The target is UPF0237 protein CLJU_c29240, from Bacillota.

Target sequence: MKSFITVLGEDKTGIIYKVTSVLFENNINILDINQTLIEGYFTMVMLVDLSKMKTDFIELKNHLENKAKEIGVVIKLQREDIFTSMHQI

Starting minibinder sequence: SEAALFNNPNIDDPEWVRRAGRYLRRKGPALGRLFHMLHFQARAVEFDPEARAVLRPVLRALLRVERDEPLRRFIRYLIRYLQ

All structures and effects on binding described here were predicted by computation, not measured.

## Variant 1: P57F

Pro57, in helix 4 of the binder, rested against the target's Tyr41. With P57F, predicted binding went down relative to the starting design, which remained the running best. Phe57 still met Tyr41, but the binder's Val54 lost touch with target Leu8. The ring probably disturbed nearby packing without finding a new partner.

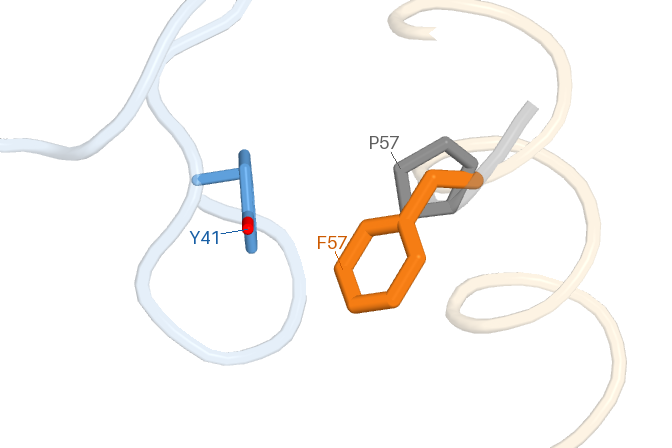
P57F beside target Tyr41, with the old side chain in gray, the new one in orange and the target in blue. Each close-up shows one of several predicted models, with close polar atoms joined by dashes; the discussion ignores those that don't recur across predictions.

## Variant 2: V58I

The next binder residue, Val58, also lay against target Tyr41. There was reason to expect that V58I made binding stronger, and the swap was carried forward. Ile58 kept Tyr41 and reached target Thr43 as well. Isoleucine is one carbon larger than valine and likewise branched, so it plausibly filled a small gap over the target's strands.

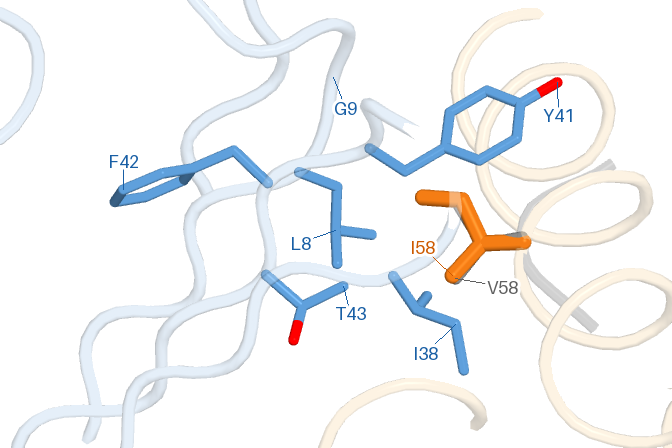
V58I among target residues including Leu8, Tyr41 and Thr43.

## Variant 3: I58R

I58R put arginine where the new isoleucine touched target Tyr41 and Thr43. It was modelled as a strongly affinity-reducing change, and Ile58 stayed. Arg58 contacted the target's Leu8, Gly9 and Tyr41 and hydrogen-bonded to the backbone of Gly9 and Phe42, but left Thr43. Those bonds probably could not repay the cost of taking a charge out of water.

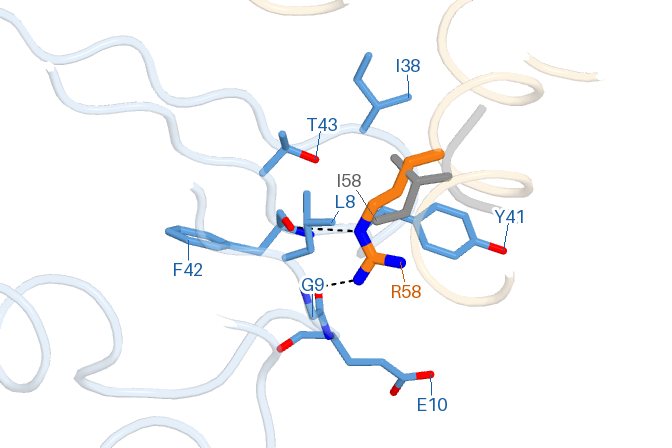
I58R with target Leu8, Gly9, Tyr41, Phe42 and Thr43.

## Variant 4: A51W

Ala51, in binder helix 4, sat against target Val74. With A51W, predicted binding fell far below that of the running best. Trp51 lay instead on the target's Thr6, Leu8 and Lys76, and the binder shifted: its Gln41 left Leu8, and its Ala44 left Thr6 and Lys76. Some contacts formed elsewhere, but the bulky ring apparently fitted only by unseating helix 3.

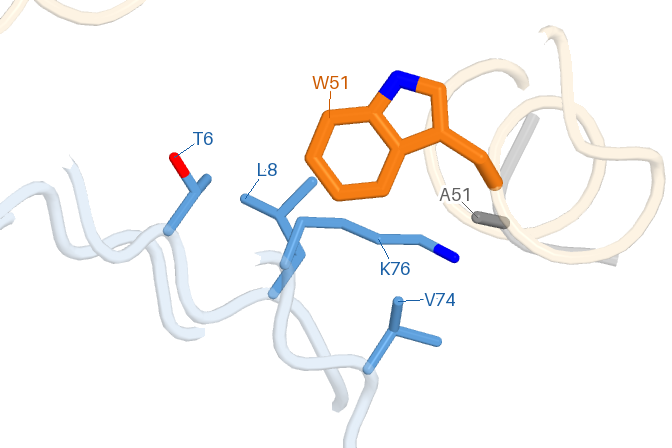
A51W with target Thr6, Leu8, Val74 and Lys76.

## Variant 5: L62F

Farther along helix 4, the binder's Leu62 touched target Ile38. L62F was expected to strengthen binding, and it joined V58I in the running best. Phe62 covered both Ile38 and target Thr36, although binder Met37 lost contact with target Val45. The broad, flat ring probably spanned these neighbouring strand side chains better than leucine did.

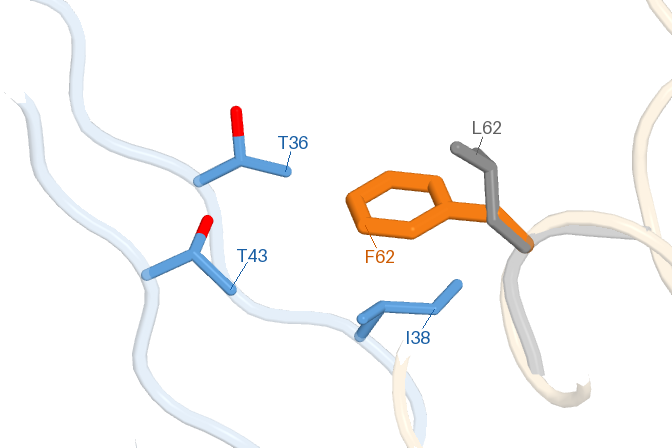
L62F with target Thr36, Ile38 and Thr43.

## Variant 6: F40I

Phe40, in binder helix 3, leaned on the target's Phe4 and Phe83. F40I was computed to be an affinity-enhancing change and was kept alongside V58I and L62F.

Ile40 retained both aromatic partners, added target Val45 and His87, and made a backbone hydrogen bond with target Gln78, while binder Arg43 lost one. The binder's Val17 now met target Met86, and its His36 touched and hydrogen-bonded to His87. The smaller side chain may have let the target's C-terminal segment settle closer.

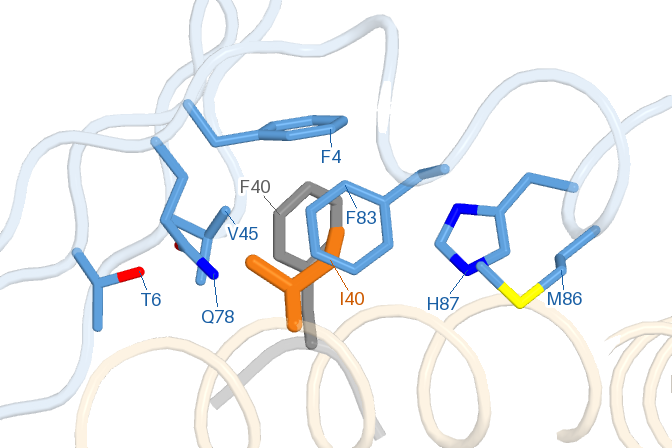
F40I among target residues including Phe4, Val45, Gln78, Phe83 and His87.

## Variant 7: P14S

Pro14, in binder helix 2, touched target Met86. With P14S, modelled binding dropped below the running best. Ser14 had no lasting contact with the target, and binder His39 lost its hydrogen bond to target His87. A small polar side chain was probably a poor neighbour for methionine.

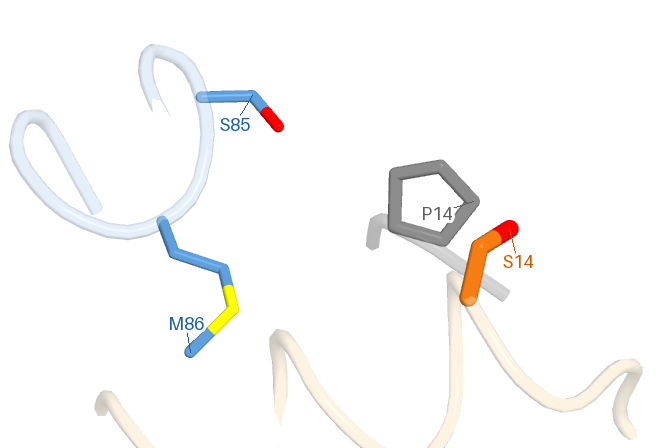
P14S near target Ser85 and Met86.

## Variant 8: H36Y

The binder's His36, in helix 3, lay against target His87 and hydrogen-bonded to it. H36Y was expected to make binding neither stronger nor weaker, and was not adopted. Tyr36 kept the contact without the hydrogen bond, suggesting that this bond contributed little.

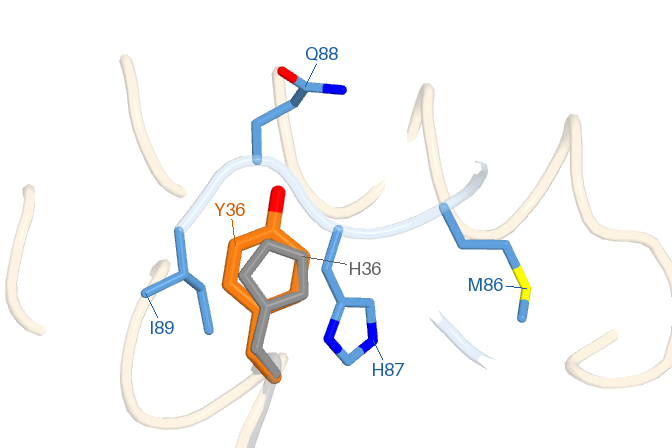
H36Y with target Met86, His87, Gln88 and Ile89.

## Variant 9: A61Y

Ala61, in binder helix 4, nestled among the target's Ile38, Glu39 and Tyr41. A61Y was predicted to be an affinity-reducing change. Tyr61 touched the same residues, but the salt bridge between binder Arg64 and Glu39 disappeared. The ring likely crowded a site that alanine already fitted.

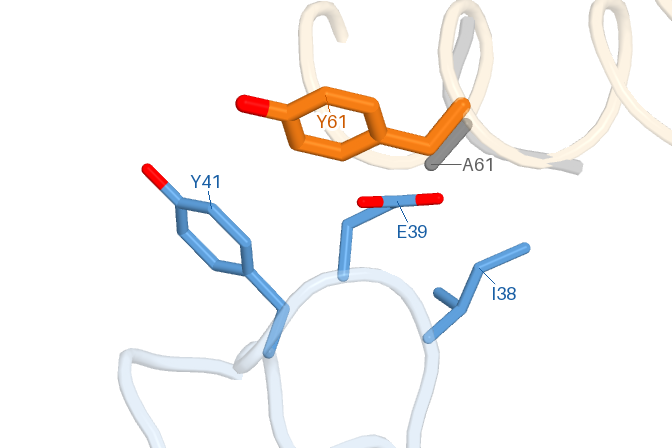
A61Y with target Ile38, Glu39 and Tyr41.

## Variant 10: P14M

P14M replaced the binder proline on target Met86 with a flexible nonpolar residue. Predicted binding was level with the running best, and proline stayed. Met14 found no steady partner, and the hydrogen bond from binder His39 to target His87 was lost. Serine had suffered the same losses and fared worse, so the contacts did not explain the difference.

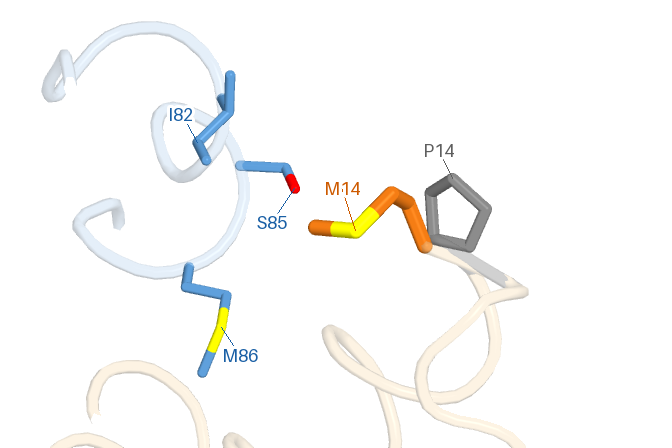
P14M near target Ile82, Ser85 and Met86.

## Variant 11: D48Y

Asp48, in a binder loop, lay against target Lys76 and formed a salt bridge with it. There was reason to expect about the same binding from D48Y, which was set aside. Tyr48 still touched Lys76, without the charge pairing. A ring lying along the lysine's carbon chain may have made up for that loss.

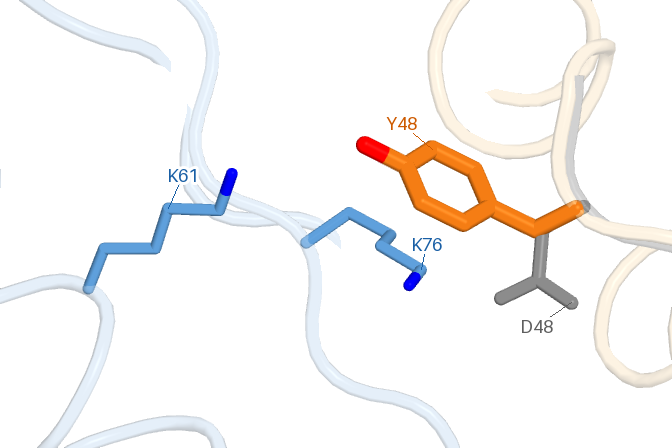
D48Y with target Lys61 and Lys76.

## Variant 12: P14V

P14V exchanged the binder's Pro14, on target Met86, for valine. It was modelled as an affinity-neutral change and was not kept. Val14 preserved the Met86 contact, so a compact nonpolar side chain seemed an adequate substitute for the proline ring.

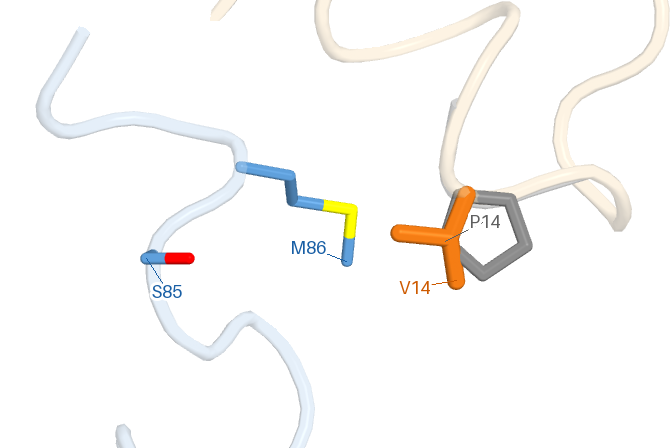
P14V near target Ser85 and Met86.

## Variant 13: R25L

Arg25, in binder helix 2, hydrogen-bonded to the backbone of target Gln88 and touched target Ile89. With R25L, computed binding was flat, leaving the running best unchanged. Leu25 held only the Ile89 contact. The hydrogen bond, at the end of the target chain, may have been worth little in competition with water.

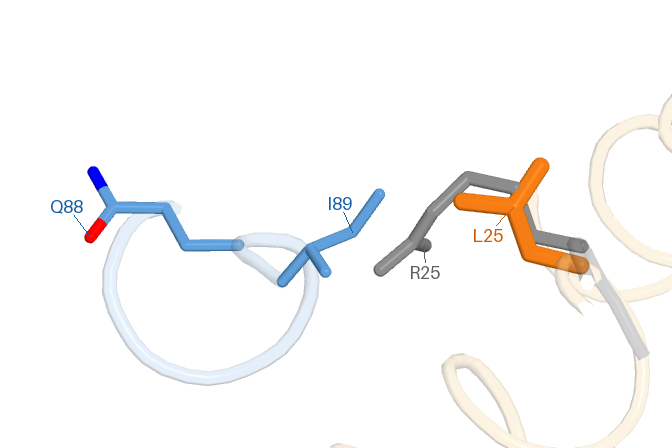
R25L with target Gln88 and Ile89.

## Variant 14: P14D

P14D placed a negative charge where the binder's Pro14 met target Met86. It was expected to make binding weaker. Asp14 made no stable contact, binder Val17 also left Met86, and binder His39 parted from target Phe83 and His87, although binder Arg22 gained target Ile89. Taken together, the swaps at position 14 suggested that nonpolar residues were tolerated there and polar ones were costly.

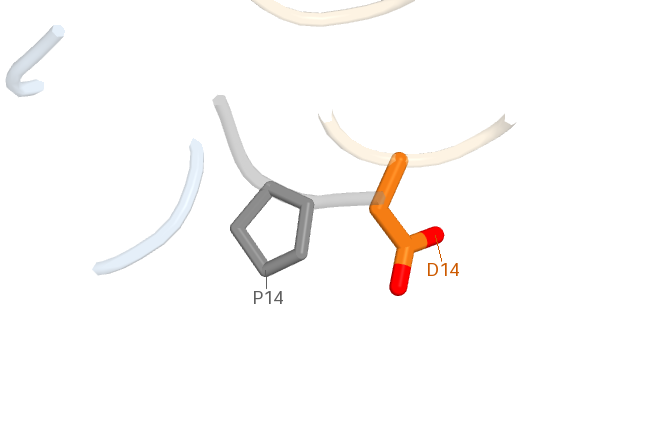
P14D, with the old binder laid onto the new pose and no target residue close enough to be drawn.

## Variant 15: A51Q

A51Q put a longer, polar side chain where the binder's Ala51 touched target Val74. It was predicted to reduce affinity greatly. Gln51 kept Val74 and hydrogen-bonded to target Lys76, but the binder moved. Its Arg33 gained a salt bridge with target Asp32, while its Pro14 and His36 lost target Met86 and His87, respectively. The new polar contacts apparently could not offset the altered fit.

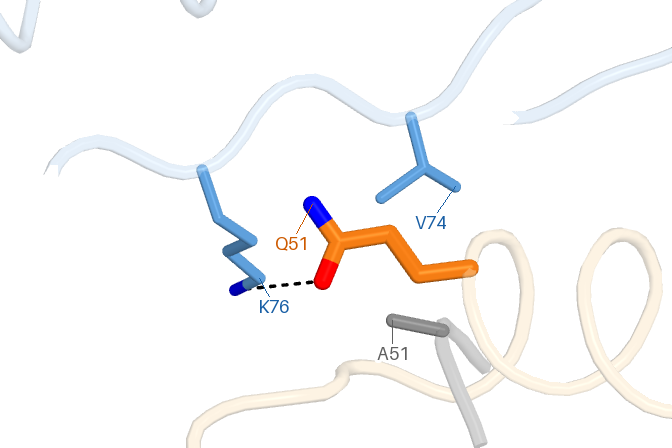
A51Q with target Val74 and Lys76.

## Variant 16: A51L

A51L replaced the same binder alanine, on target Val74, with leucine. Modelled binding was far down against the running best. Leu51 only grazed target Leu8 and Lys76, and the binder shifted again, giving up contacts with target Val45, Met86 and His87 while gaining others. Aromatic, polar and aliphatic replacements had all displaced the binder, which pointed to size as the likely problem.

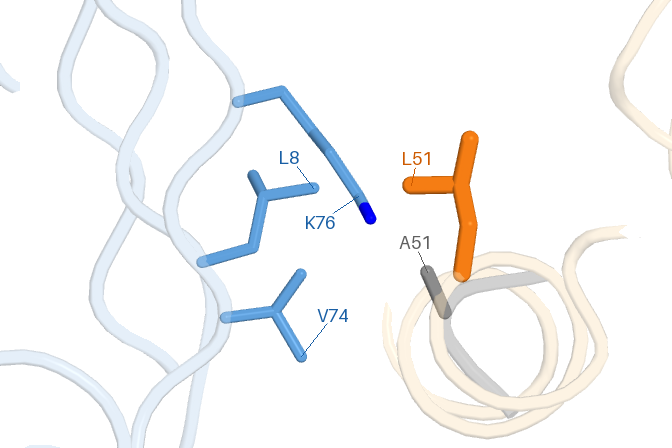
A51L with target Leu8, Val74 and Lys76.

## Variant 17: H36R

H36R removed the binder histidine that touched and hydrogen-bonded to target His87. Binding was expected to be neither stronger nor weaker, and His36 stayed. Arg36 merely brushed target Phe4, and binder His39 also lost its hydrogen bond to His87. Neither bond to that target histidine therefore seemed essential.

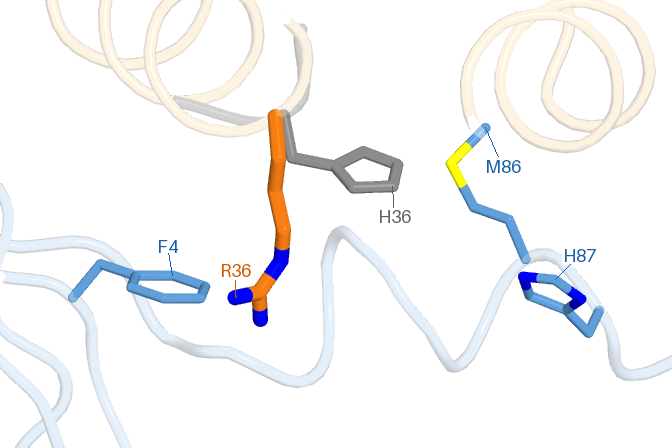
H36R with target Phe4, Met86 and His87.

## Variant 18: I40W

The binder's Ile40 contacted target Phe4, Val45, Phe83 and His87, with a backbone hydrogen bond to Gln78. I40W was computed to be an affinity-reducing change. Trp40 retained only Phe4 and Val45, while binder His36 lost His87 and binder His39 lost Phe83. Like the original phenylalanine, the large ring probably held the target's C-terminal segment away.

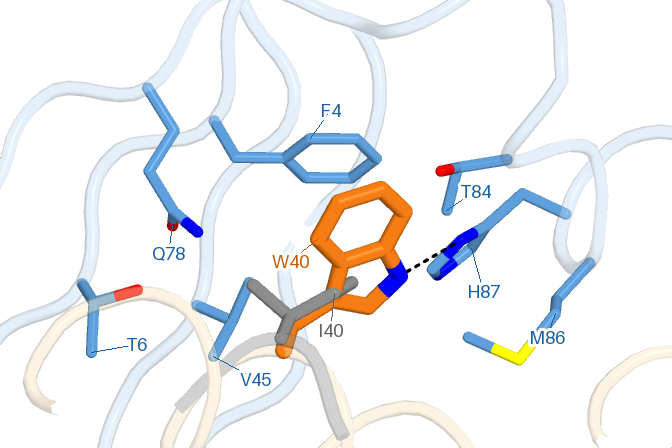
I40W among target residues including Phe4, Val45, Gln78 and His87.

## Variant 19: R64N

Arg64, in binder helix 4, formed a salt bridge with target Glu39. With R64N, predicted binding held level, and the running best was retained. Asn64 hydrogen-bonded to Glu39 instead, so a neutral polar partner appeared to suffice.

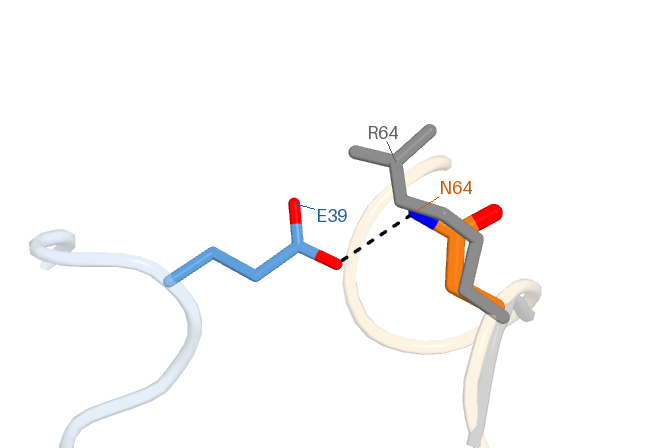
R64N with target Glu39.

## The best design

The overall best carried V58I, L62F and F40I. It was predicted to bind far better than the starting design, and its interface was modelled with confidence.

Final sequence: SEAALFNNPNIDDPEWVRRAGRYLRRKGPALGRLFHMLHIQARAVEFDPEARAVLRPILRAFLRVERDEPLRRFIRYLIRYLQ

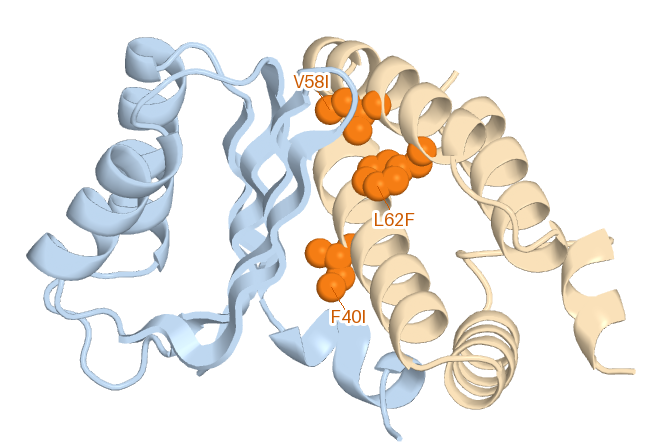
The final complex, with the target in pale blue, the binder in pale orange and the side chains that differ from the start as orange spheres.

## What the target wants from a binder

The predictions favored closely fitted nonpolar side chains on binder helices 3 and 4, laid across the target's strands. Isoleucine suited binder position 40, by target Phe4, Val45 and Phe83, and position 58, by target Leu8, Tyr41 and Thr43. Phenylalanine suited position 62, over target Thr36 and Ile38. Alanine was preferred at position 61 and especially at 51, opposite target Val74, while position 14 did best with proline or another nonpolar residue near target Met86.

Binder positions 25, 36, 48 and 64 were more forgiving, giving up a hydrogen bond or salt bridge at little predicted cost. The models disfavored bulk at 51 and arginine at 58 most strongly, followed by aromatic rings at 40, 57 and 61 and polar residues at 14.